The target is an MPN domain-containing protein from Candidatus Hadarchaeia, and the sequence used here may be a single domain of it. The binder is a 114-residue nanobody. All structures and binding outcomes below are computed, not measured.

Target sequence: MKLRIKSSDIRKIEGHALESFPNECVGLMIGKTQKNVFETIEVVRAKNTLNSPVAFEADPQFVYDVYKDAEKRGLQLIGIYHSHPNLRAYVSARDAEFMKFWGRLVWLILGVGRDEIVERKAFMMKDGKVYEVEVEIVGS

Starting nanobody: QVQLVESGGGLVQAGGSLRLSCAASGSIDSDSIMGWYRQAPGKQRELVAAINYDRIALYADSVKGRFTLSRDNAKNTVYLQMNSLKPEDTAVYYCNVLQRKQYWGQGTQVTVSS

In silico complex, binder last:
């Protein structure tokens, strides 16, 4: 399985993570699924309603609206991204709960420092188990 | 339109239990999220627990292990079982349904005395 994302979109995500430091950021990835490829077509920033360096929560109304709007356009919500200030890109117990709740999505997690992206990794959950997903960055 | 009818709030001693119920009337989508928020005096409204249509629940860290949220899709009703209540759980609890827009109940007071 892989997450395919344009370099321009990854720069938007990384910019969001850096701007939000020392708080966690969150956003959405809209696109298409083809076999084992999750192709990102659009990224959308979301507001972290917790304003916390150790947790995030996206506004459920915003996520629902993005989800329904994508369906109208023949697209789907394929993933969520968020950042871990001063930590590496790993799935926390809290993240695993969100992955279970939001279902069949790819989760892009960024470890972020004050002035740099330390690490970025993607994950999915299947049968309650977390698996790493390849991130394929393509030209814009 | 969706209307929400909440019940089960009240006064309880620390360590006690309460069960909140919220029945939704009107058209409820099969991708709706139902749940509970709470607001203590002088604080922001916070998520307590949410449950999706597949009955997978998400809990705030402060209530995890003590509160259980369940959903009956046939009755469009959610239940919040609150165990091991603490004085810091004192708040107005609001039922919430999220689908095309958010719908809120009127709120029910939960008061936990020490």
């Amino acid at each position: 399985m892989k997450l395919r994302i344009k370099s321009s979109d990854i720069r938007k995500i990384e910019g969001h993570a850096l701007e939000s430091f020392p708080n966690e950021c969150v956003g959405l990835m809209i696109g298409k699924t083809q076999k084992n490829v999750f192709e990102t077509i659009e990224v959308v920033r979301a507001k972290n309603t917790l304003n916390s360096p150790v947790a995030f929560e996206a506004d459920p109304q915003f996520v629902y609206d993005v989800y329904k709007d994508a369906e109208k356009r023949g697209l789907q919500l394929i993933g969520i991204y968020h950042s871990h200030p001063n930590l590496r890109a790993y799935v926390s117990a809290r993240d695993a709960e969100f992955m279970k709740f939001w279902g069949r999505l790819v989760w892009l997690i960024l470890g972020v420092g004050r002035d740099e992206i330390v690490e970025r990794k993607a994950f999915m959950m299947k049968d309650g188990k977390v698996y790493e997903v390849e991130v394929e960055i393509v030209g814009s | 339109q969706v209307q929400l009818v909440e019940s089960g709030g009240g006064l309880v001693q620390a360590g006690g239990s309460l069960r909140l119920s919220c029945a939704a009337s009107g058209s409820i989508d099969s991708d709706s999220i139902m749940g509970w928020y709470r607001q203590a005096p002088g604080k922001q409204r916070e998520l307590v627990a949410a449950i999706n249509y597949d009955r997978i629940a998400l809990y705030a860290d402060s209530v995890k292990g003590r509160f259980t949220l369940s959903r009956d899709n046939a009755k469009n009703t959610v239940y919040l079982q609150m165990n091991s209540l603490k004085p810091e759980d004192t708040a107005v609890y609001y039922c919430n349904v999220l689908q095309r827009k958010q719908y809120w109940g009127q709120g029910t007071q939960v008061t936990v005395s020490s």

The site is mostly helical. One stretch of the target presents P60, Q61, Y64, D65, Y67, K68 and E71, with loop residues E57 and D59 just before it. Another presents aromatic F98, F101 and W102 among charged R94, E97 and K100.

Nanobody positions are numbered sequentially along the chain. Each variant is compared with the parent, the best design so far.

## Variant 1: I56->G

Binder I56, in CDR2, rests against target K100. Once I56->G is introduced, the predicted interaction weakens. The variant has no reliable placement on the target. Glycine probably leaves the lysine's hydrocarbon stem uncovered and may loosen the loop. The starting design remains the parent.

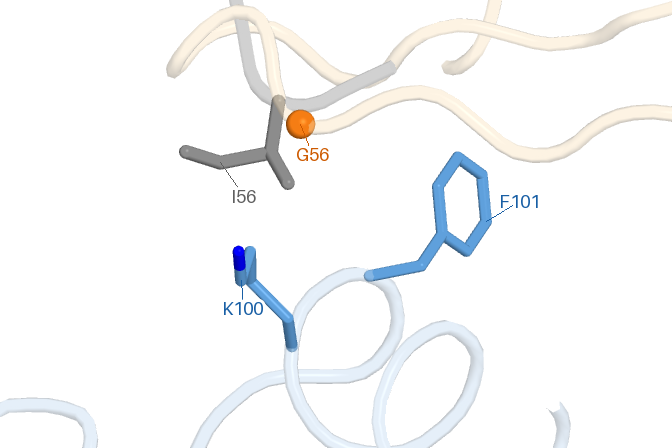
I56->G beside target K100 and F101, with the old side chain gray, the new residue orange and target residues blue. Throughout, dashed lines are the polar contacts of just the one model drawn; the description keeps to bonds found in a majority of the models.

## Variant 2: I33->W

Binder I33, in CDR1, lies against target F101 and W102. Our model suggests that I33->W greatly hinders recognition of the target. No dependable binding mode emerges, perhaps because an indole is too large for the space beside these rings. The substitution is dropped.

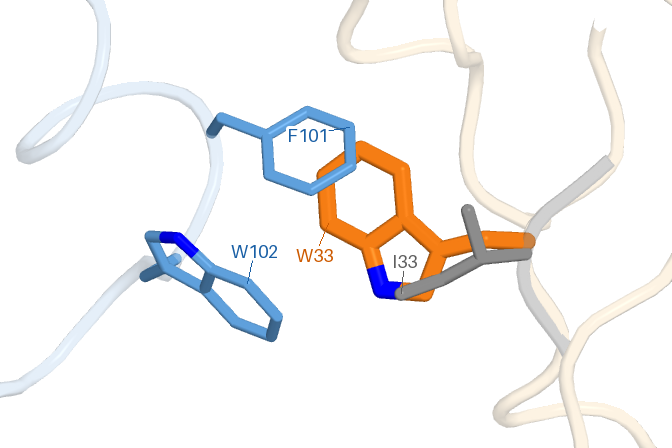
I33->W, laid onto the parent's pose, with target F101 and W102.

## Variant 3: L58->M

Binder L58, in CDR2, touches target E97, F98 and F101. The predicted effect of L58->M on binding is unfavorable. The complex is poorly defined. Methionine is also hydrophobic, so its longer, unbranched shape is the likely problem. The parent stands.

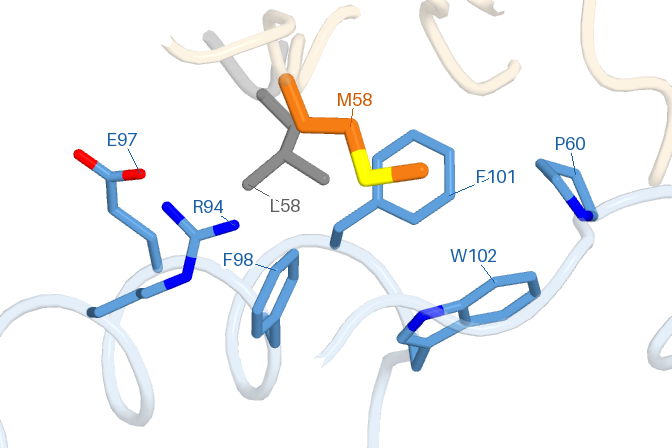
L58->M with target P60, R94, E97, F98, F101 and W102.

## Variant 4: I56->D and Q99->I

Binder I56 contacts target K100, and binder Q99, in CDR3, contacts target Y64. After I56->D and Q99->I, the expected affinity is lower. The docking is uncertain, and neither substitution can be blamed alone. Aspartate could in principle pair with K100, but no benefit is apparent in this combination. Both are discarded.

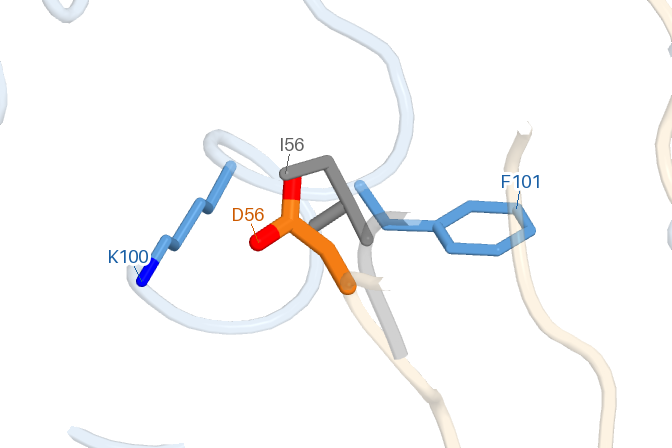
I56->D near target K100 and F101.

## Variant 5: N52->Y and L98->P

Binder N52, in CDR2, leans on target F101 and hydrogen-bonds to its backbone. Binder L98, in CDR3, meets target P60, Q61 and Y64. Once N52->Y and L98->P are introduced, the modelled interaction weakens sharply. The nanobody finds no clear position. Tyrosine probably cannot reproduce the short amide's bond, and proline may distort the base of CDR3, so either could be responsible. Neither is kept.

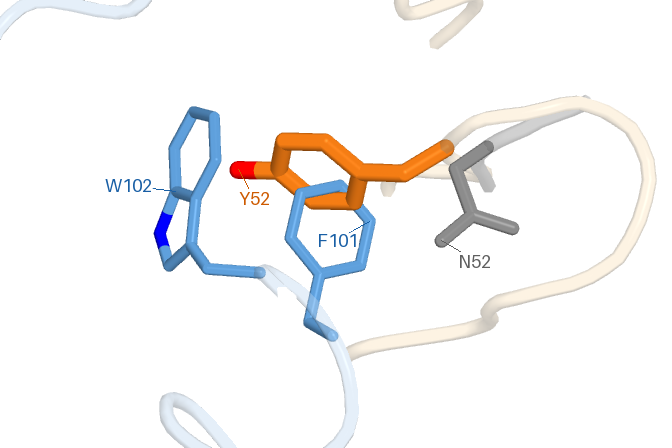
N52->Y, superimposed on the parent's pose, with target F101 and W102.

## Variant 6: N52->I and Y59->Q

Binder N52 bonds to the backbone of target F101, while binder Y59, in CDR2, uses its own backbone to bond to target R94. Our model suggests that N52->I with Y59->Q severely hinders recognition. The binding geometry is unresolved. An isoleucine side chain cannot hydrogen-bond, whereas glutamine retains the backbone at 59. That makes position 52 the likelier cause, though it is not isolated. The parent is unchanged.

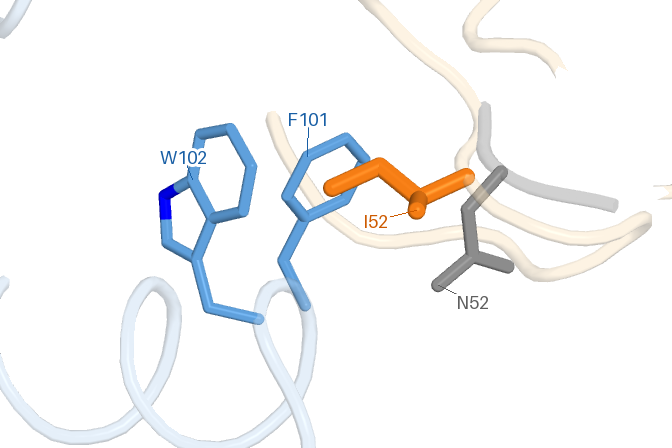
N52->I, overlaid on the parent's pose, with target F101 and W102.

## Variant 7: R100->F

Binder R100, in CDR3, makes a backbone hydrogen bond to target Q61 and brings its positive charge near target K72. The computed effect of R100->F on binding is unfavorable. No trustworthy arrangement is found. Removing the charge should ease repulsion, so a bulky ring may carry a greater cost of its own. Arginine stays.

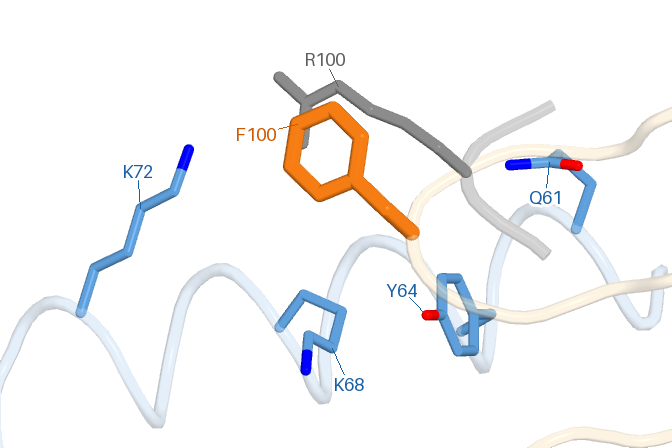
R100->F with target Q61, Y64, K68 and K72.

## Variant 8: L58->V

Binder L58 sits against target E97, F98 and F101. After L58->V, the predicted affinity is lower. The placement is again uncertain. Valine is shorter and branches nearer the backbone, so it may not reach the target's rings. It is not retained.

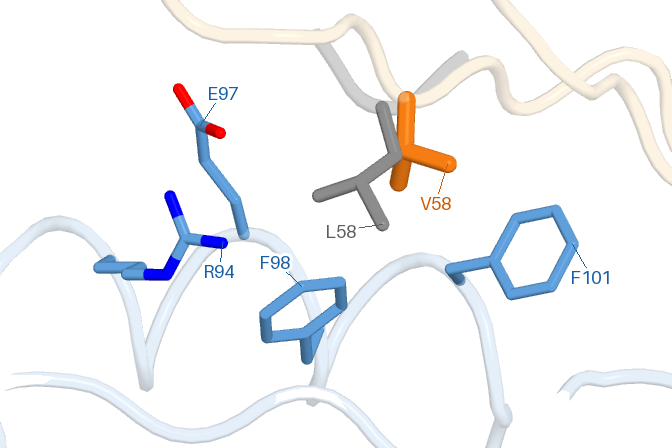
L58->V with target R94, E97, F98 and F101.

## Variant 9: L58->F and R100->H

Binder L58 touches target E97, F98 and F101, and binder R100 bonds through its backbone to target Q61. Once L58->F and R100->H are introduced, the computed interaction weakens. There is no settled complex to inspect. Each substitution replaces an open chain with a rigid ring that may fit poorly, but their effects cannot be separated. The starting design is still the parent.

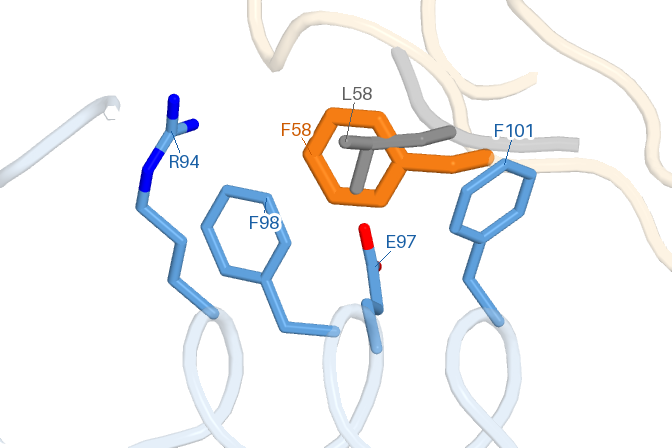
L58->F with target R94, E97, F98 and F101.

## Variant 10: I56->N

Binder I56 lies along target K100. Our model suggests that I56->N leaves recognition about the same. N56 still touches K100. Elsewhere, binder Q102 gains a hydrogen bond to target Q61, while binder D29 and Q99 lose their contacts with target Y64. Position 56 seems to need a side chain that can lie against the lysine, though not necessarily a hydrophobic one. With no clear gain, the parent stands.

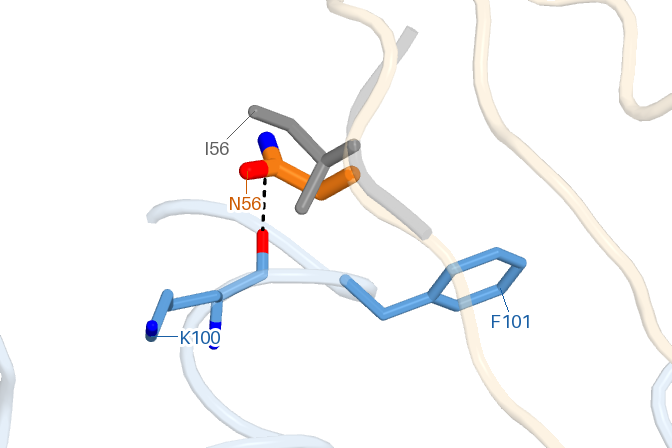
I56->N beside target K100 and F101.

## Variant 11: D29->F and Q99->N

Binder D29, in CDR1, hydrogen-bonds to target Y64, and binder Q99 rests on the same tyrosine. The predicted effect of D29->F with Q99->N on binding is strongly favorable. F29 has no persistent target contact, and N99 only grazes Y64.

The nanobody shifts, however, and its framework joins the interface. Binder Y37 hydrogen-bonds to target D59 and touches Q61, and binder L47 meets target P60. Binder L98 leaves P60, and binder R100 is no longer close to target K72. The gain plausibly comes from this repositioning, although neither substitution can be credited alone. This variant becomes the parent.

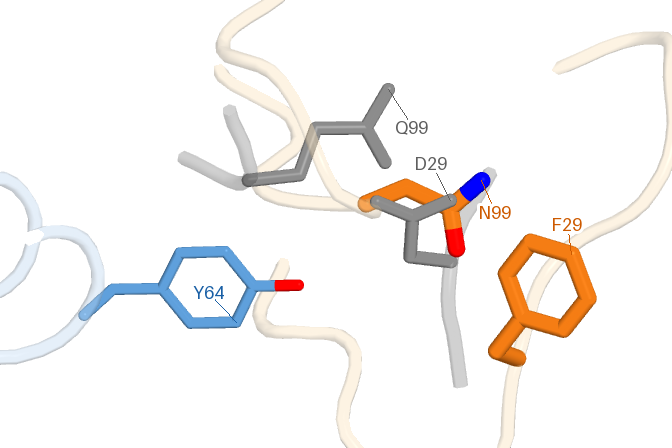
Q99->N and D29->F with target Y64.

## Variant 12: L58->R

In the new parent, binder L58 contacts target F98 and F101. After L58->R, the expected affinity is much lower. The variant fails to dock convincingly. A long, charged side chain probably suits this aromatic patch poorly, even with target E97 nearby. Leucine stays.

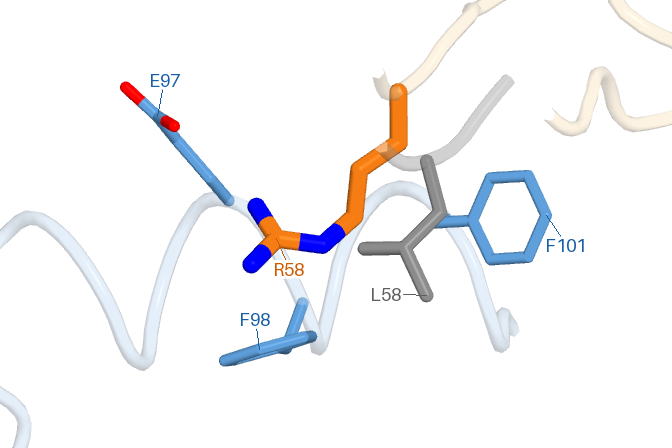
L58->R with target E97, F98 and F101.

## Variant 13: L58->F

Binder L58, against target F98 and F101, now becomes phenylalanine with no accompanying change. Once L58->F is introduced, the predicted interaction weakens greatly. No well-defined complex results. Aromatic rings often associate favorably, but this space appears to fit leucine more closely than a broad, flat ring. The parent is retained.

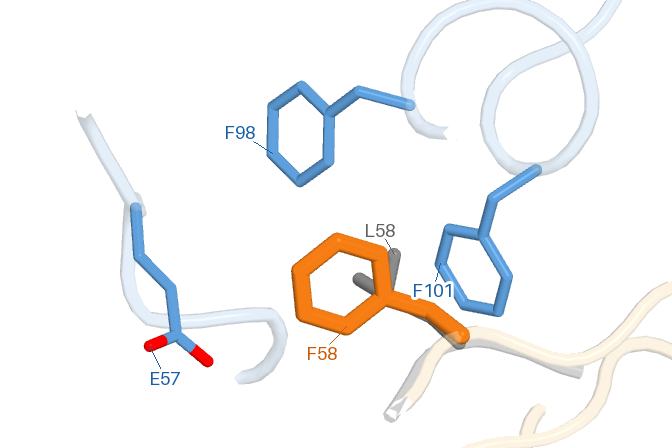
L58->F with target E57, F98 and F101.

## Variant 14: R100->G

Since the shift, the backbone of binder R100 hydrogen-bonds to target Y64. Our model suggests that R100->G enhances recognition of the target. G100 keeps that bond, which needs no side chain. Glycine may let the loop settle more easily while removing a positive charge from the vicinity of target K68. Phenylalanine also removed the charge, on the earlier parent, so small size or flexibility may matter more. This variant is the new parent.

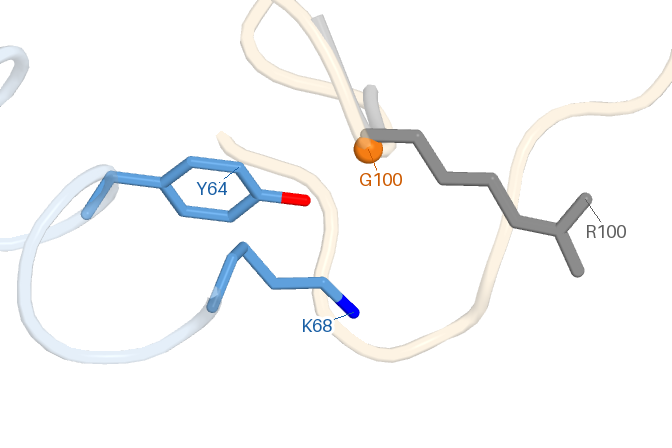
R100->G with target Y64 and K68.

## Variant 15: D31->L and L58->Y

Binder D31, in CDR1, touches and hydrogen-bonds to target Y67 and forms a salt bridge with K68, despite the like charge of nearby E71. Binder L58 meets target F98 and F101. The modelled effect of D31->L with L58->Y on binding is strongly unfavorable. The nanobody's position is uncertain. Leucine cannot make the aspartate's polar bonds, and tyrosine may misfit as phenylalanine seems to. Either could explain the loss, and both are dropped.

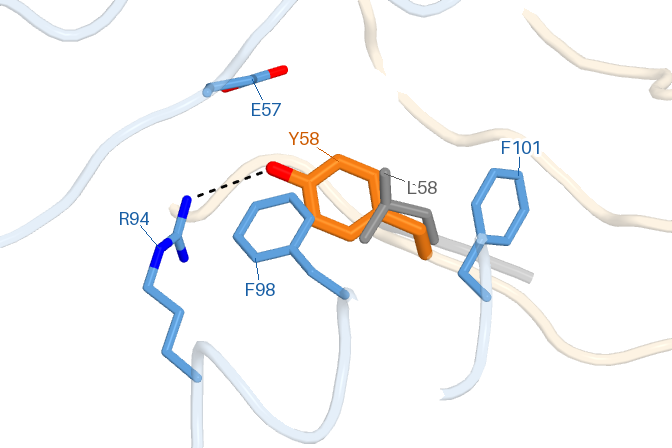
L58->Y with target E57, R94, F98 and F101.

## Variant 16: D31->Y and L58->D

The same binder positions change, D31 at target Y67 and K68, and L58 at target F98 and F101. After D31->Y and L58->D, the predicted affinity is far lower. No credible binding mode is found. Tyrosine cannot form the salt bridge, and aspartate would put a charge against nonpolar rings. Their separate costs are unknown. The parent stands.

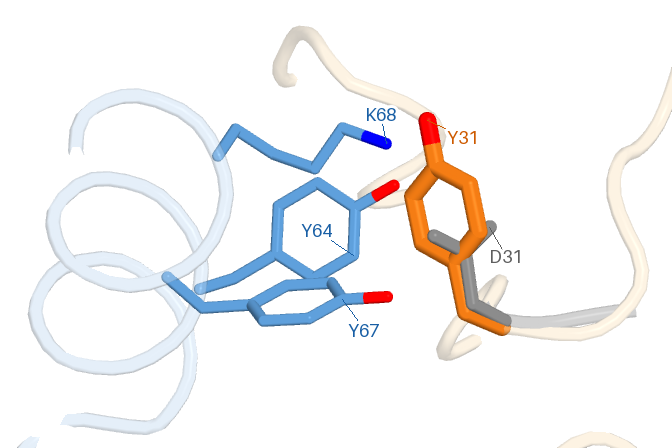
D31->Y, laid onto the parent's pose, with target Y64, Y67 and K68.

## Variant 17: I28->L and Q102->P

Binder I28, in CDR1, has no lasting target contact. Binder Q102, in CDR3, touches target Q61 and hydrogen-bonds to D65. Once I28->L and Q102->P are introduced, the predicted interaction strengthens. L28 likewise makes no regular contact, and P102 stays against Q61 without the bond to D65. The contacts do not explain the gain. Proline may stiffen CDR3 usefully, or leucine may adjust CDR1. Both are carried forward.

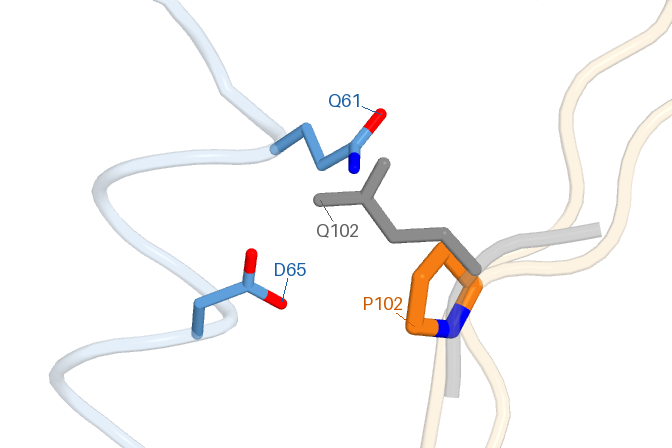
Q102->P with target Q61 and D65.

## The final design

Variant 17 is the best overall, carrying I28->L, D29->F, Q99->N, R100->G and Q102->P. Its interface is modelled with confidence, and it is predicted to bind far better than the starting design.

Final nanobody: QVQLVESGGGLVQAGGSLRLSCAASGSLFSDSIMGWYRQAPGKQRELVAAINYDRIALYADSVKGRFTLSRDNAKNTVYLQMNSLKPEDTAVYYCNVLNGKPYWGQGTQVTVSS

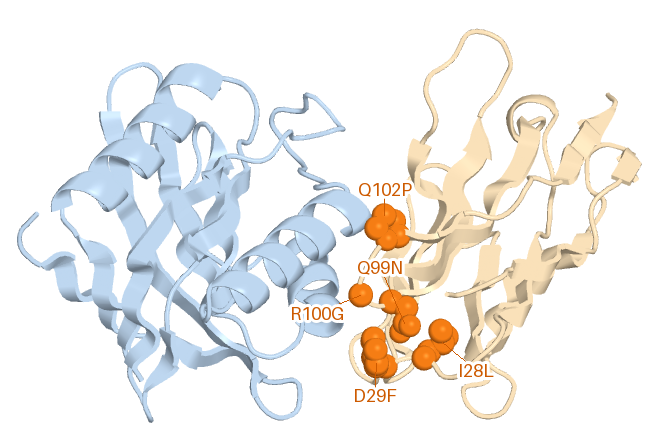
The final complex, with the target pale blue, the binder pale orange and side chains that differ from the start shown as orange spheres.

## What this target wants

At the target's F98, F101 and W102, the predictions favor modest, closely fitting side chains. Binder I33, A50 and L58 cover these rings, and N52 bonds to the F101 backbone. Every variant replacing L58 fares worse, even with another hydrophobic residue. Binder position 56 accepts isoleucine or asparagine against target K100.

Around this patch, the modelled interface uses complementary charges: binder D31 with target K68, binder D61 with target R94, and binder K64 with target E97. Of these, only D31 is varied, and never alone.

Along target D59 to Y64, the predictions favor the shifted pose that accompanies binder F29 and N99. Framework Y37 bonds to D59, L47 covers P60, and binder L98, P102 and W104 gather around Q61. Glycine suits binder position 100, where the backbone makes the bond to target Y64.

The predictions argue against tryptophan at binder position 33, glycine at 56, replacing leucine at 58 and, on the starting design, phenylalanine at 100. On the weaker evidence of paired substitutions, they also favor keeping binder N52 and D31 with their polar bonds.